Client: The target is a DUF5050 domain-containing protein from Flavobacteriaceae, possibly a single domain: MAISDIQEKGSFYYLYDEKGKKISSISNSYGELMGFSSEFFVLQKGSFYYTFDEDSKKINSISTSYGDFKNVSGNSFNLLKGSFIYTFDSNCKKISSRPAR

My starting antibody Fv, numbered sequentially along each chain, is: VH: QVQLQQSGGGLVQPGGSMKIFCAASGFSFKDFPGDWVRQSPEKGLEWVAEIMNFNKDIETYYAESVKGRFTITRDDSKSRMSLQMNSLRAEDTGIYYCSGKYGRTSYWGQGTTVTVSS VL: DIQLTQTPLSLPVSLGDQASISCRSSQSLLLVNGNNYLHWYLQKPGQSPKLLIYKASNRASGVPDRFSGSGSGTDFTLKISSVEAEDLGVYFCSQNKGTLTFGGGTKLEIK

Predicted starting complex, target first:
Amino acid sequence: MAISDIQEKGSFYYLYDEKGKKISSISNSYGELMGFSSEFFVLQKGSFYYTFDEDSKKINSISTSYGDFKNVSGNSFNLLKGSFIYTFDSNCKKISSRPAR
Amino acid sequence: QVQLQQSGGGLVQPGGSMKIFCAASGFSFKDFPGDWVRQSPEKGLEWVAEIMNFNKDIETYYAESVKGRFTITRDDSKSRMSLQMNSLRAEDTGIYYCSGKYGRTSYWGQGTTVTVSS
Amino acid sequence: DIQLTQTPLSLPVSLGDQASISCRSSQSLLLVNGNNYLHWYLQKPGQSPKLLIYKASNRASGVPDRFSGSGSGTDFTLKISSVEAEDLGVYFCSQNKGTLTFGGGTKLEIK
Repeated sequence: MAISDIQEKGSFYYLYDEKGKKISSISNSYGELMGFSSEFFVLQKGSFYYTFDEDSKKINSISTSYGDFKNVSGNSFNLLKGSFIYTFDSNCKKISSRPAR
Repeated sequence: QVQLQQSGGGLVQPGGSMKIFCAASGFSFKDFPGDWVRQSPEKGLEWVAEIMNFNKDIETYYAESVKGRFTITRDDSKSRMSLQMNSLRAEDTGIYYCSGKYGRTSYWGQGTTVTVSS
Repeated sequence: DIQLTQTPLSLPVSLGDQASISCRSSQSLLLVNGNNYLHWYLQKPGQSPKLLIYKASNRASGVPDRFSGSGSGTDFTLKISSVEAEDLGVYFCSQNKGTLTFGGGTKLEIK
């Protein structure tokens, strides 16, 4: 099932598909929601970004020292560090980089 | 009814070892990260370590000042976490709190005093 | 590390006074999701810290409405509209946008 929306209710994030059916949930104690796509979402807790699949299972993590969170796009996410935007896949493997301007 | 009850602690010589414990009642650690935070007059409140459960994959994180000397562990069947402290130094002296977040509040244990002195 | 600076260090009050405590962060605590990752705790004498305000402005469970938090980015304020005896103690701000750090504390005490 693809993630269409994530809603924070009480102590949990709830993931929904496009028909409004709940796919999974995860305690919001695992971090702040930074963004999501149809296949994964990102939480930040302390010095790490954590990626999770649509079943709320952790895929991987990366240190926030690699940049400030910018956005999720497709099956990747972007961090801003200095004058560059770095793109990572959902396994937190760097795909590319480009100038921020 | 949610409580974190701590045990252990006391006086230890520099270079010594100690283990302190935190037991939860009214909730289960399996759903929540657990933290140790210490307090001293010199440094105030200072994060020490965190332990997270990712669907039975356990991950641990340490402050740089304790990395390699301290080991945080958990036993979710007993709703307990522990902090093993080795190669203790005078600057590790303080009150150690376990903590966790549940719902729209955080819970802290009552504190365990660790004194590292000759 | 992100440093938190609290002012004042000591705040003497009479019961019934309004109190205001400031926390300044060395870096912005505003996340891309719109939340400020700044919290407030009260530590009463001989007790552990207890959460009062999370994400800058939200009262934790069981916290009276005389407590309010405000601010964004680097500057945050905790207000107590009418101080009661049970409010005395040391107030700490904390952040977890980076490694968890705490402010140095503000002691709220009777004049």

How does it sit?

Consultant: All structures and binding effects here are computed and remain experimentally untested. Heavy-chain Phe54 lies against the target's Tyr30, Tyr50, Phe52 and Lys58, while heavy-chain Glu50 and Glu59 form salt bridges with target Lys45 and Lys58, respectively. Light-chain Leu31, Asn33, Asn35, Tyr37 and Lys55 surround the target's Glu32.

Client: Suppose we change heavy-chain glutamate 59 to tryptophan, light-chain leucine 31 to isoleucine and light-chain tyrosine 37 to alanine. What happens to binding?

Consultant: It is predicted to weaken, and no reliable pose emerges. Tryptophan cannot keep the salt bridge to target Lys58, and alanine probably loses tyrosine's reach to target Glu32.

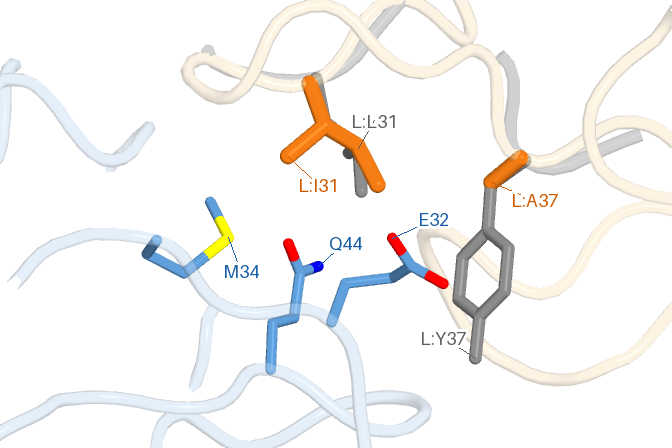
Light-chain leucine 31 to isoleucine and tyrosine 37 to alanine beside target Glu32, Met34 and Gln44, with old side chains gray, new ones orange and target residues blue. Each close-up shows one of several predicted models, with close polar atoms joined by dashes; the text goes by what most predictions agree on, which may be fewer bonds.

Client: Does changing heavy-chain aspartate 57 to glutamate and light-chain threonine 99 to proline weaken or strengthen the association?

Consultant: It strengthens the predicted association, giving a new running best. The contacts hardly explain why: Glu57 finds no steady partner, and proline gives up threonine's hydrogen bonds to target Ser47. Heavy-chain Asn55 does gain contact with target Lys57.

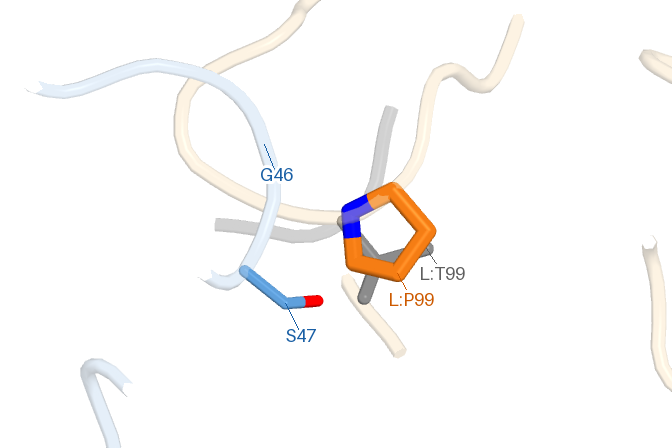
Light-chain threonine 99 to proline beside target Gly46 and Ser47.

Client: Good or bad for binding: heavy-chain aspartate 31 to phenylalanine, heavy-chain glutamate 59 to aspartate and light-chain asparagine 33 to lysine?

Consultant: Very bad, by prediction, with no dependable pose. Asn33 normally hydrogen-bonds to the target's Glu32 and Leu33 backbone, an arrangement lysine may be too long for. The shorter Asp59 may also miss target Lys58.

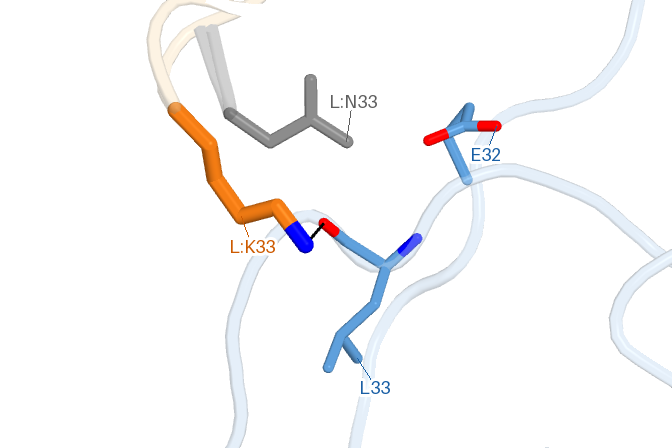
Light-chain asparagine 33 to lysine beside target Glu32 and Leu33.

Client: With heavy-chain phenylalanine 54 to proline, heavy-chain arginine 104 to threonine and light-chain lysine 55 to glutamine, does the variant retain less affinity than the running best?

Consultant: Yes, far less is expected, and its placement is uncertain. Losing both the ring against the target's aromatic cluster and the salt bridge to target Glu32 plausibly matters most, since Arg104 only grazes the target.

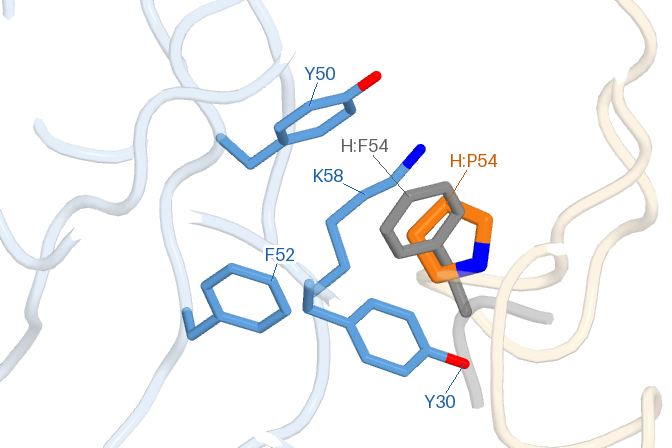
Heavy-chain phenylalanine 54 to proline, laid onto the earlier pose, beside target Tyr30, Tyr50, Phe52 and Lys58.

Client: What if we introduce heavy-chain aspartate 31 to lysine, heavy-chain asparagine 55 to aspartate and light-chain tyrosine 37 to methionine?

Consultant: Predicted binding improves greatly, and this becomes the running best. Asp55 turns simple contact with target Lys57 into a salt bridge, and heavy-chain Glu57 now pairs with target Lys58, so charge matching may contribute. Lys31 keeps the backbone hydrogen bond to target Tyr30, and Met37 still rests on target Glu32.

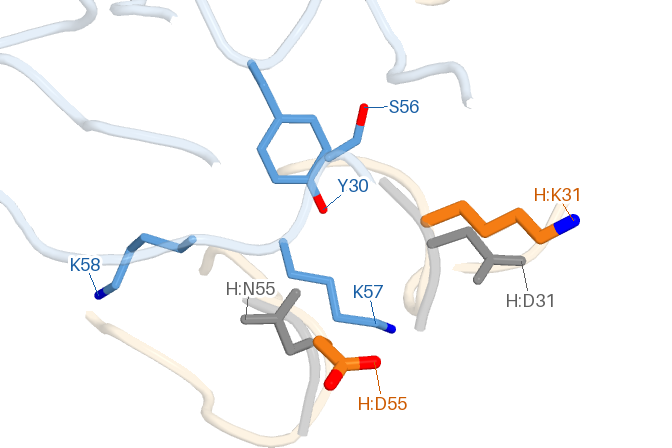
Heavy-chain asparagine 55 to aspartate and aspartate 31 to lysine, with target Tyr30, Lys57 and Lys58.

Client: Is the association weaker or stronger with heavy-chain aspartate 55 to tyrosine, light-chain asparagine 96 to isoleucine and light-chain proline 99 to tryptophan?

Consultant: Much weaker, as modelled. Trp99 gains contacts with target Ser47 and Phe48, and position 96 stays peripheral, but Tyr55 forfeits the salt bridge to target Lys57. The added bulk apparently cannot compensate.

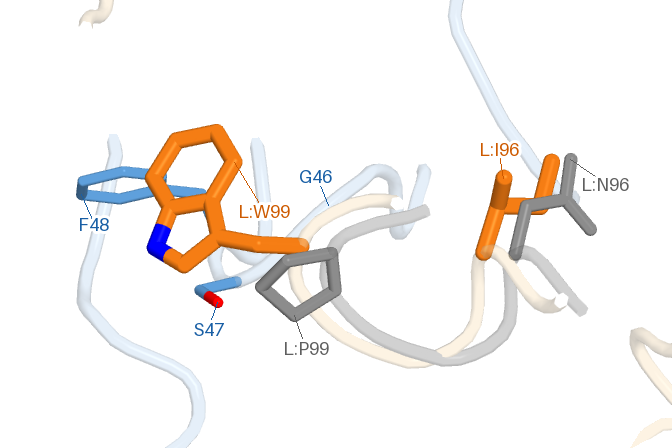
Light-chain proline 99 to tryptophan and asparagine 96 to isoleucine beside target Gly46, Ser47 and Phe48.

Client: Would heavy-chain lysine 30 to arginine, heavy-chain phenylalanine 32 to tyrosine and light-chain leucine 31 to phenylalanine be good or bad?

Consultant: Very bad for predicted binding. Arg30 loses a faint contact, Tyr32 stays on target Ser27, and light-chain Phe31 adds target Gln44 to leucine's partners. However, heavy-chain Asp55 loses its salt bridge, which may account for part of the drop.

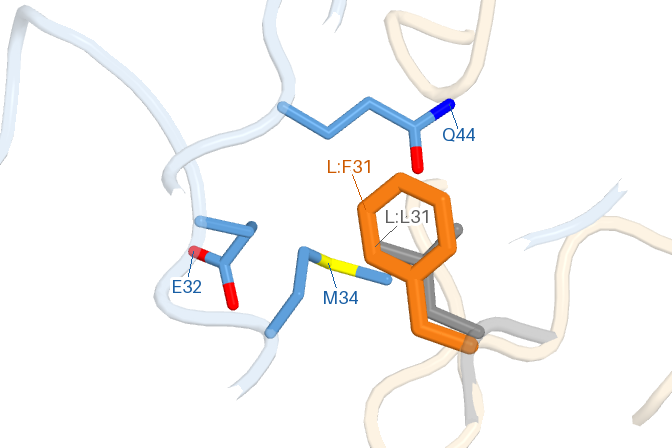
Light-chain leucine 31 to phenylalanine beside target Glu32, Met34 and Gln44.

Client: Is less affinity retained after heavy-chain lysine 101 to glutamine, heavy-chain arginine 104 to histidine and light-chain leucine 100 to proline?

Consultant: No, it is predicted to hold more, and all three carry forward. Gln101 hydrogen-bonds to target Lys45, where a neutral amide plausibly suits better than another positive charge. His104 merely brushes the target, and Pro100 has no steady partner.

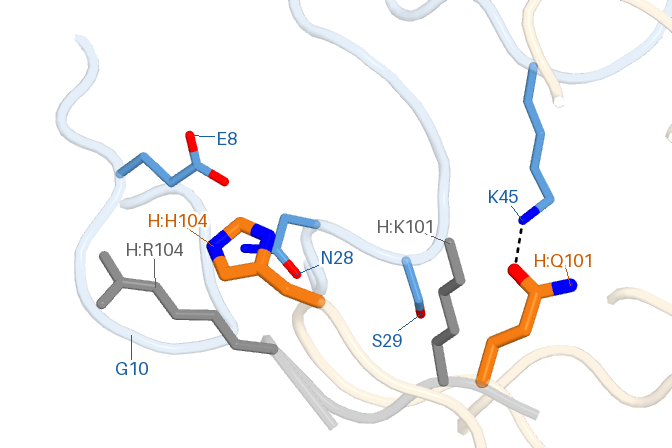
Heavy-chain arginine 104 to histidine and lysine 101 to glutamine, with target Glu8, Asn28, Ser29 and Lys45.

Client: Suppose the heavy chain takes asparagine 53 to arginine, glutamate 57 to arginine and serine 106 to phenylalanine. How does binding respond?

Consultant: It is expected to improve, making this the running best. The replacements' own contacts don't explain it: Arg53 keeps a backbone hydrogen bond to target Tyr30, Phe106 has no steady contact, and Arg57 trades a salt bridge for a like charge near target Lys58. Gln101 also loses its hydrogen bond. New packing elsewhere may compensate, with heavy-chain Lys31, Pro33 and Met52 meeting target Phe12, Lys45 and Tyr50, respectively.

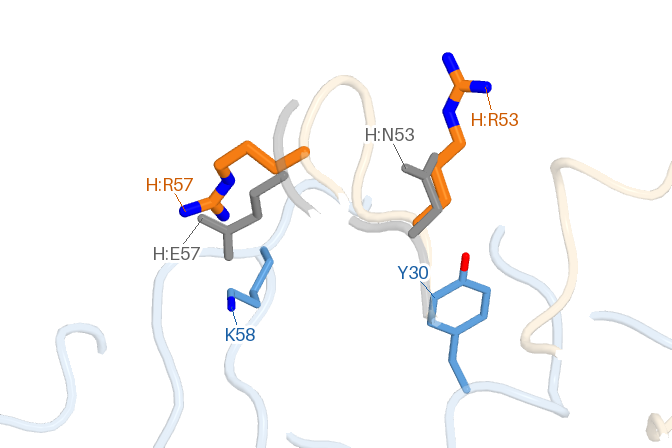
Heavy-chain asparagine 53 to arginine and glutamate 57 to arginine beside target Tyr30 and Lys58.

Client: Do heavy-chain phenylalanine 32 to asparagine and phenylalanine 54 to isoleucine weaken or strengthen the association?

Consultant: They weaken it in the prediction. Asn32 gains hydrogen bonds to target Ser27 and Ser29, and Ile54 keeps phenylalanine's neighbours, but contacts with target Ser11, Phe12 and Tyr50 are lost elsewhere. A branched side chain may fit the aromatic cluster less well than a flat ring.

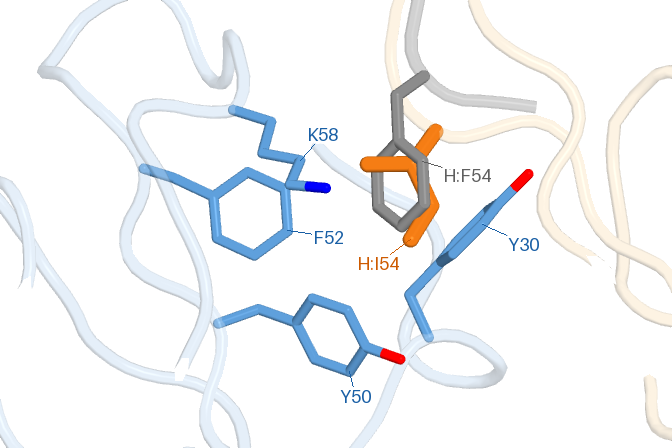
Heavy-chain phenylalanine 54 to isoleucine beside target Tyr30, Tyr50, Phe52 and Lys58.

Client: Good or bad: heavy-chain proline 33 to isoleucine, heavy-chain glycine 103 to alanine and light-chain leucine 31 to tyrosine?

Consultant: The computed effect is very bad. Ile33 keeps proline's partners and Tyr31 also reaches target Gln44, but Ala103 loses glycine's backbone hydrogen bond to target Ser11. Replacing proline and glycine may distort these loops.

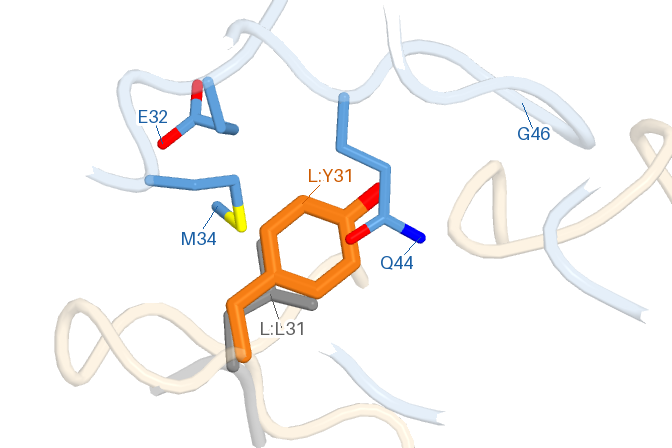
Light-chain leucine 31 to tyrosine beside target Glu32, Met34 and Gln44.

Client: Does a variant with heavy-chain proline 33 to leucine, light-chain leucine 31 to asparagine and light-chain proline 99 to leucine retain less affinity?

Consultant: Yes, far less by prediction. Polar Asn31 leaves target Met34, and Leu99 leaves target Gly46. Heavy-chain Leu33 keeps its partners, but neighbouring Phe32 comes off target Ser27, as it does with isoleucine at 33, suggesting proline sets the loop's shape.

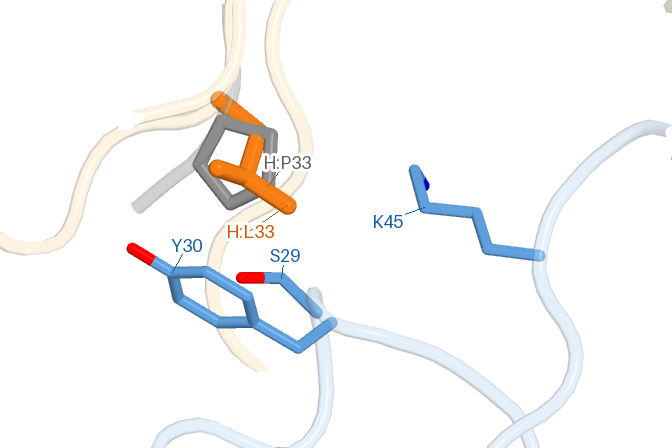
Heavy-chain proline 33 to leucine beside target Ser29, Tyr30 and Lys45.

Client: What would follow from heavy-chain lysine 31 to leucine, heavy-chain phenylalanine 54 to serine and light-chain methionine 37 to aspartate?

Consultant: Binding would probably weaken sharply, and no convincing pose is found. Serine is likely too small to cover the aromatic cluster, and aspartate would put a negative charge where methionine touches target Glu32.

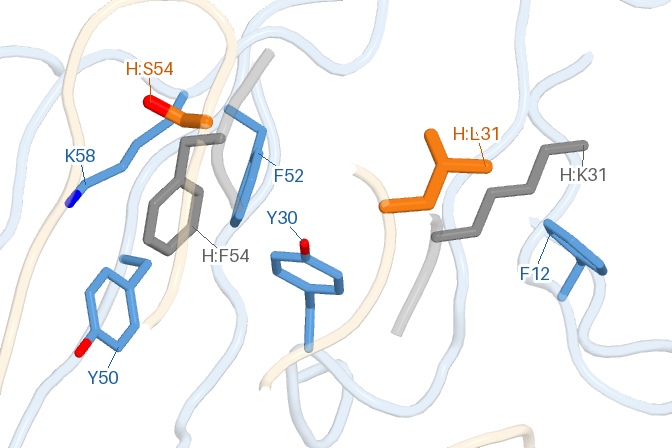
Heavy-chain phenylalanine 54 to serine and lysine 31 to leucine, with target Phe12, Tyr30, Tyr50 and Phe52.

Client: Weaker or stronger with heavy-chain phenylalanine 54 to isoleucine, heavy-chain arginine 57 to histidine and light-chain leucine 31 to isoleucine?

Consultant: Much weaker, the prediction says, although His57 removes the like charge near target Lys58. Both isoleucines keep their predecessors' partners, yet contacts with target Ser11, Phe12 and Met34 disappear elsewhere. Shape may matter beyond hydrophobicity.

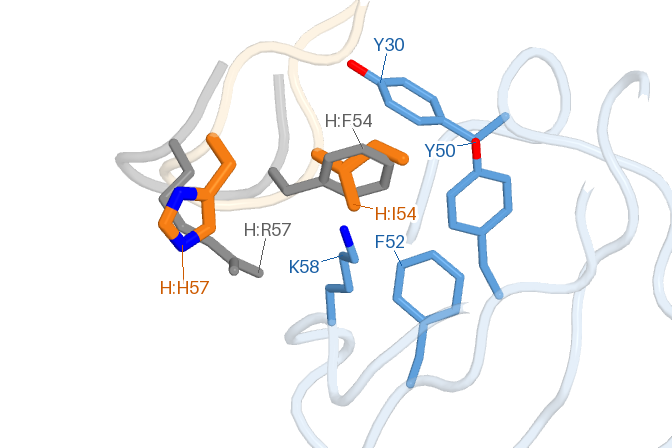
Heavy-chain phenylalanine 54 to isoleucine and arginine 57 to histidine beside target Tyr30, Tyr50, Phe52 and Lys58.

Client: Are heavy-chain phenylalanine 32 to tyrosine, heavy-chain glutamine 101 to proline and light-chain lysine 97 to tyrosine good or bad for binding?

Consultant: Bad, as modelled. The heavy-chain replacements stay on target Ser27 and Ser29, but Tyr97 loses the backbone hydrogen bond to target Gln44. Light-chain Leu31 and Asn33 also slip off target Met34, suggesting a looser light-chain grip.

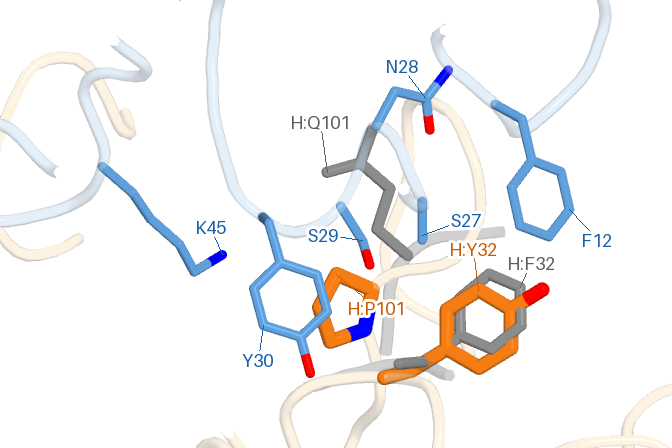
Heavy-chain phenylalanine 32 to tyrosine and glutamine 101 to proline, with target Ser27, Ser29 and Lys45.

Client: Which design is best overall?

Consultant: The one that adds heavy-chain Arg53, Arg57 and Phe106 to the earlier gains. Its interface is confidently modelled, and its predicted binding far exceeds the starting design's. Its sequence is: VH: QVQLQQSGGGLVQPGGSMKIFCAASGFSFKKFPGDWVRQSPEKGLEWVAEIMRFDKRIETYYAESVKGRFTITRDDSKSRMSLQMNSLRAEDTGIYYCSGQYGHTFYWGQGTTVTVSS VL: DIQLTQTPLSLPVSLGDQASISCRSSQSLLLVNGNNMLHWYLQKPGQSPKLLIYKASNRASGVPDRFSGSGSGTDFTLKISSVEAEDLGVYFCSQNKGPPTFGGGTKLEIK

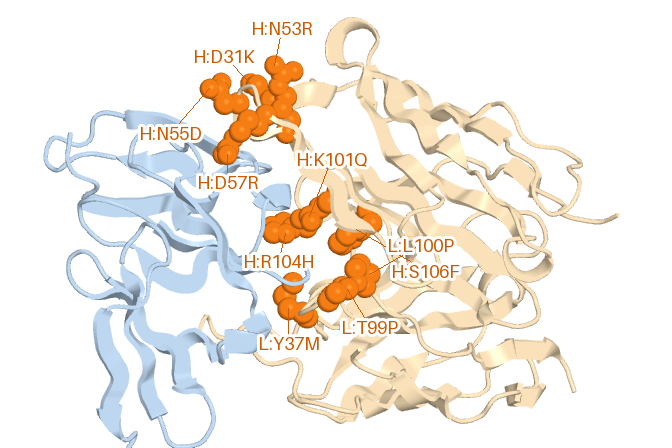
The final complex, with the target pale blue, the binder pale orange and side chains differing from the start as orange spheres.

Client: So what does this target want?

Consultant: Replacements come in groups, so individual credit is inferred. On the heavy chain, the predictions favor an aromatic Phe54 against target Tyr30, Tyr50 and Phe52, acidic Glu50 and Glu59 for target Lys45 and Lys58, and loop-shaping Pro33 and Gly103. They also favor Asp55, though its salt bridge is not among the final design's steady contacts.

On the light chain, they favor Leu31 against target Met34, a compact Pro99, and hydrogen-bonding Asn33 and Asn35, positive Lys55 and uncharged Met37 around target Glu32.

They argue against removing the heavy-chain Phe54 ring, placing an acid beside target Glu32, or adding bulk at light-chain 31 or 99 merely to touch more of the target.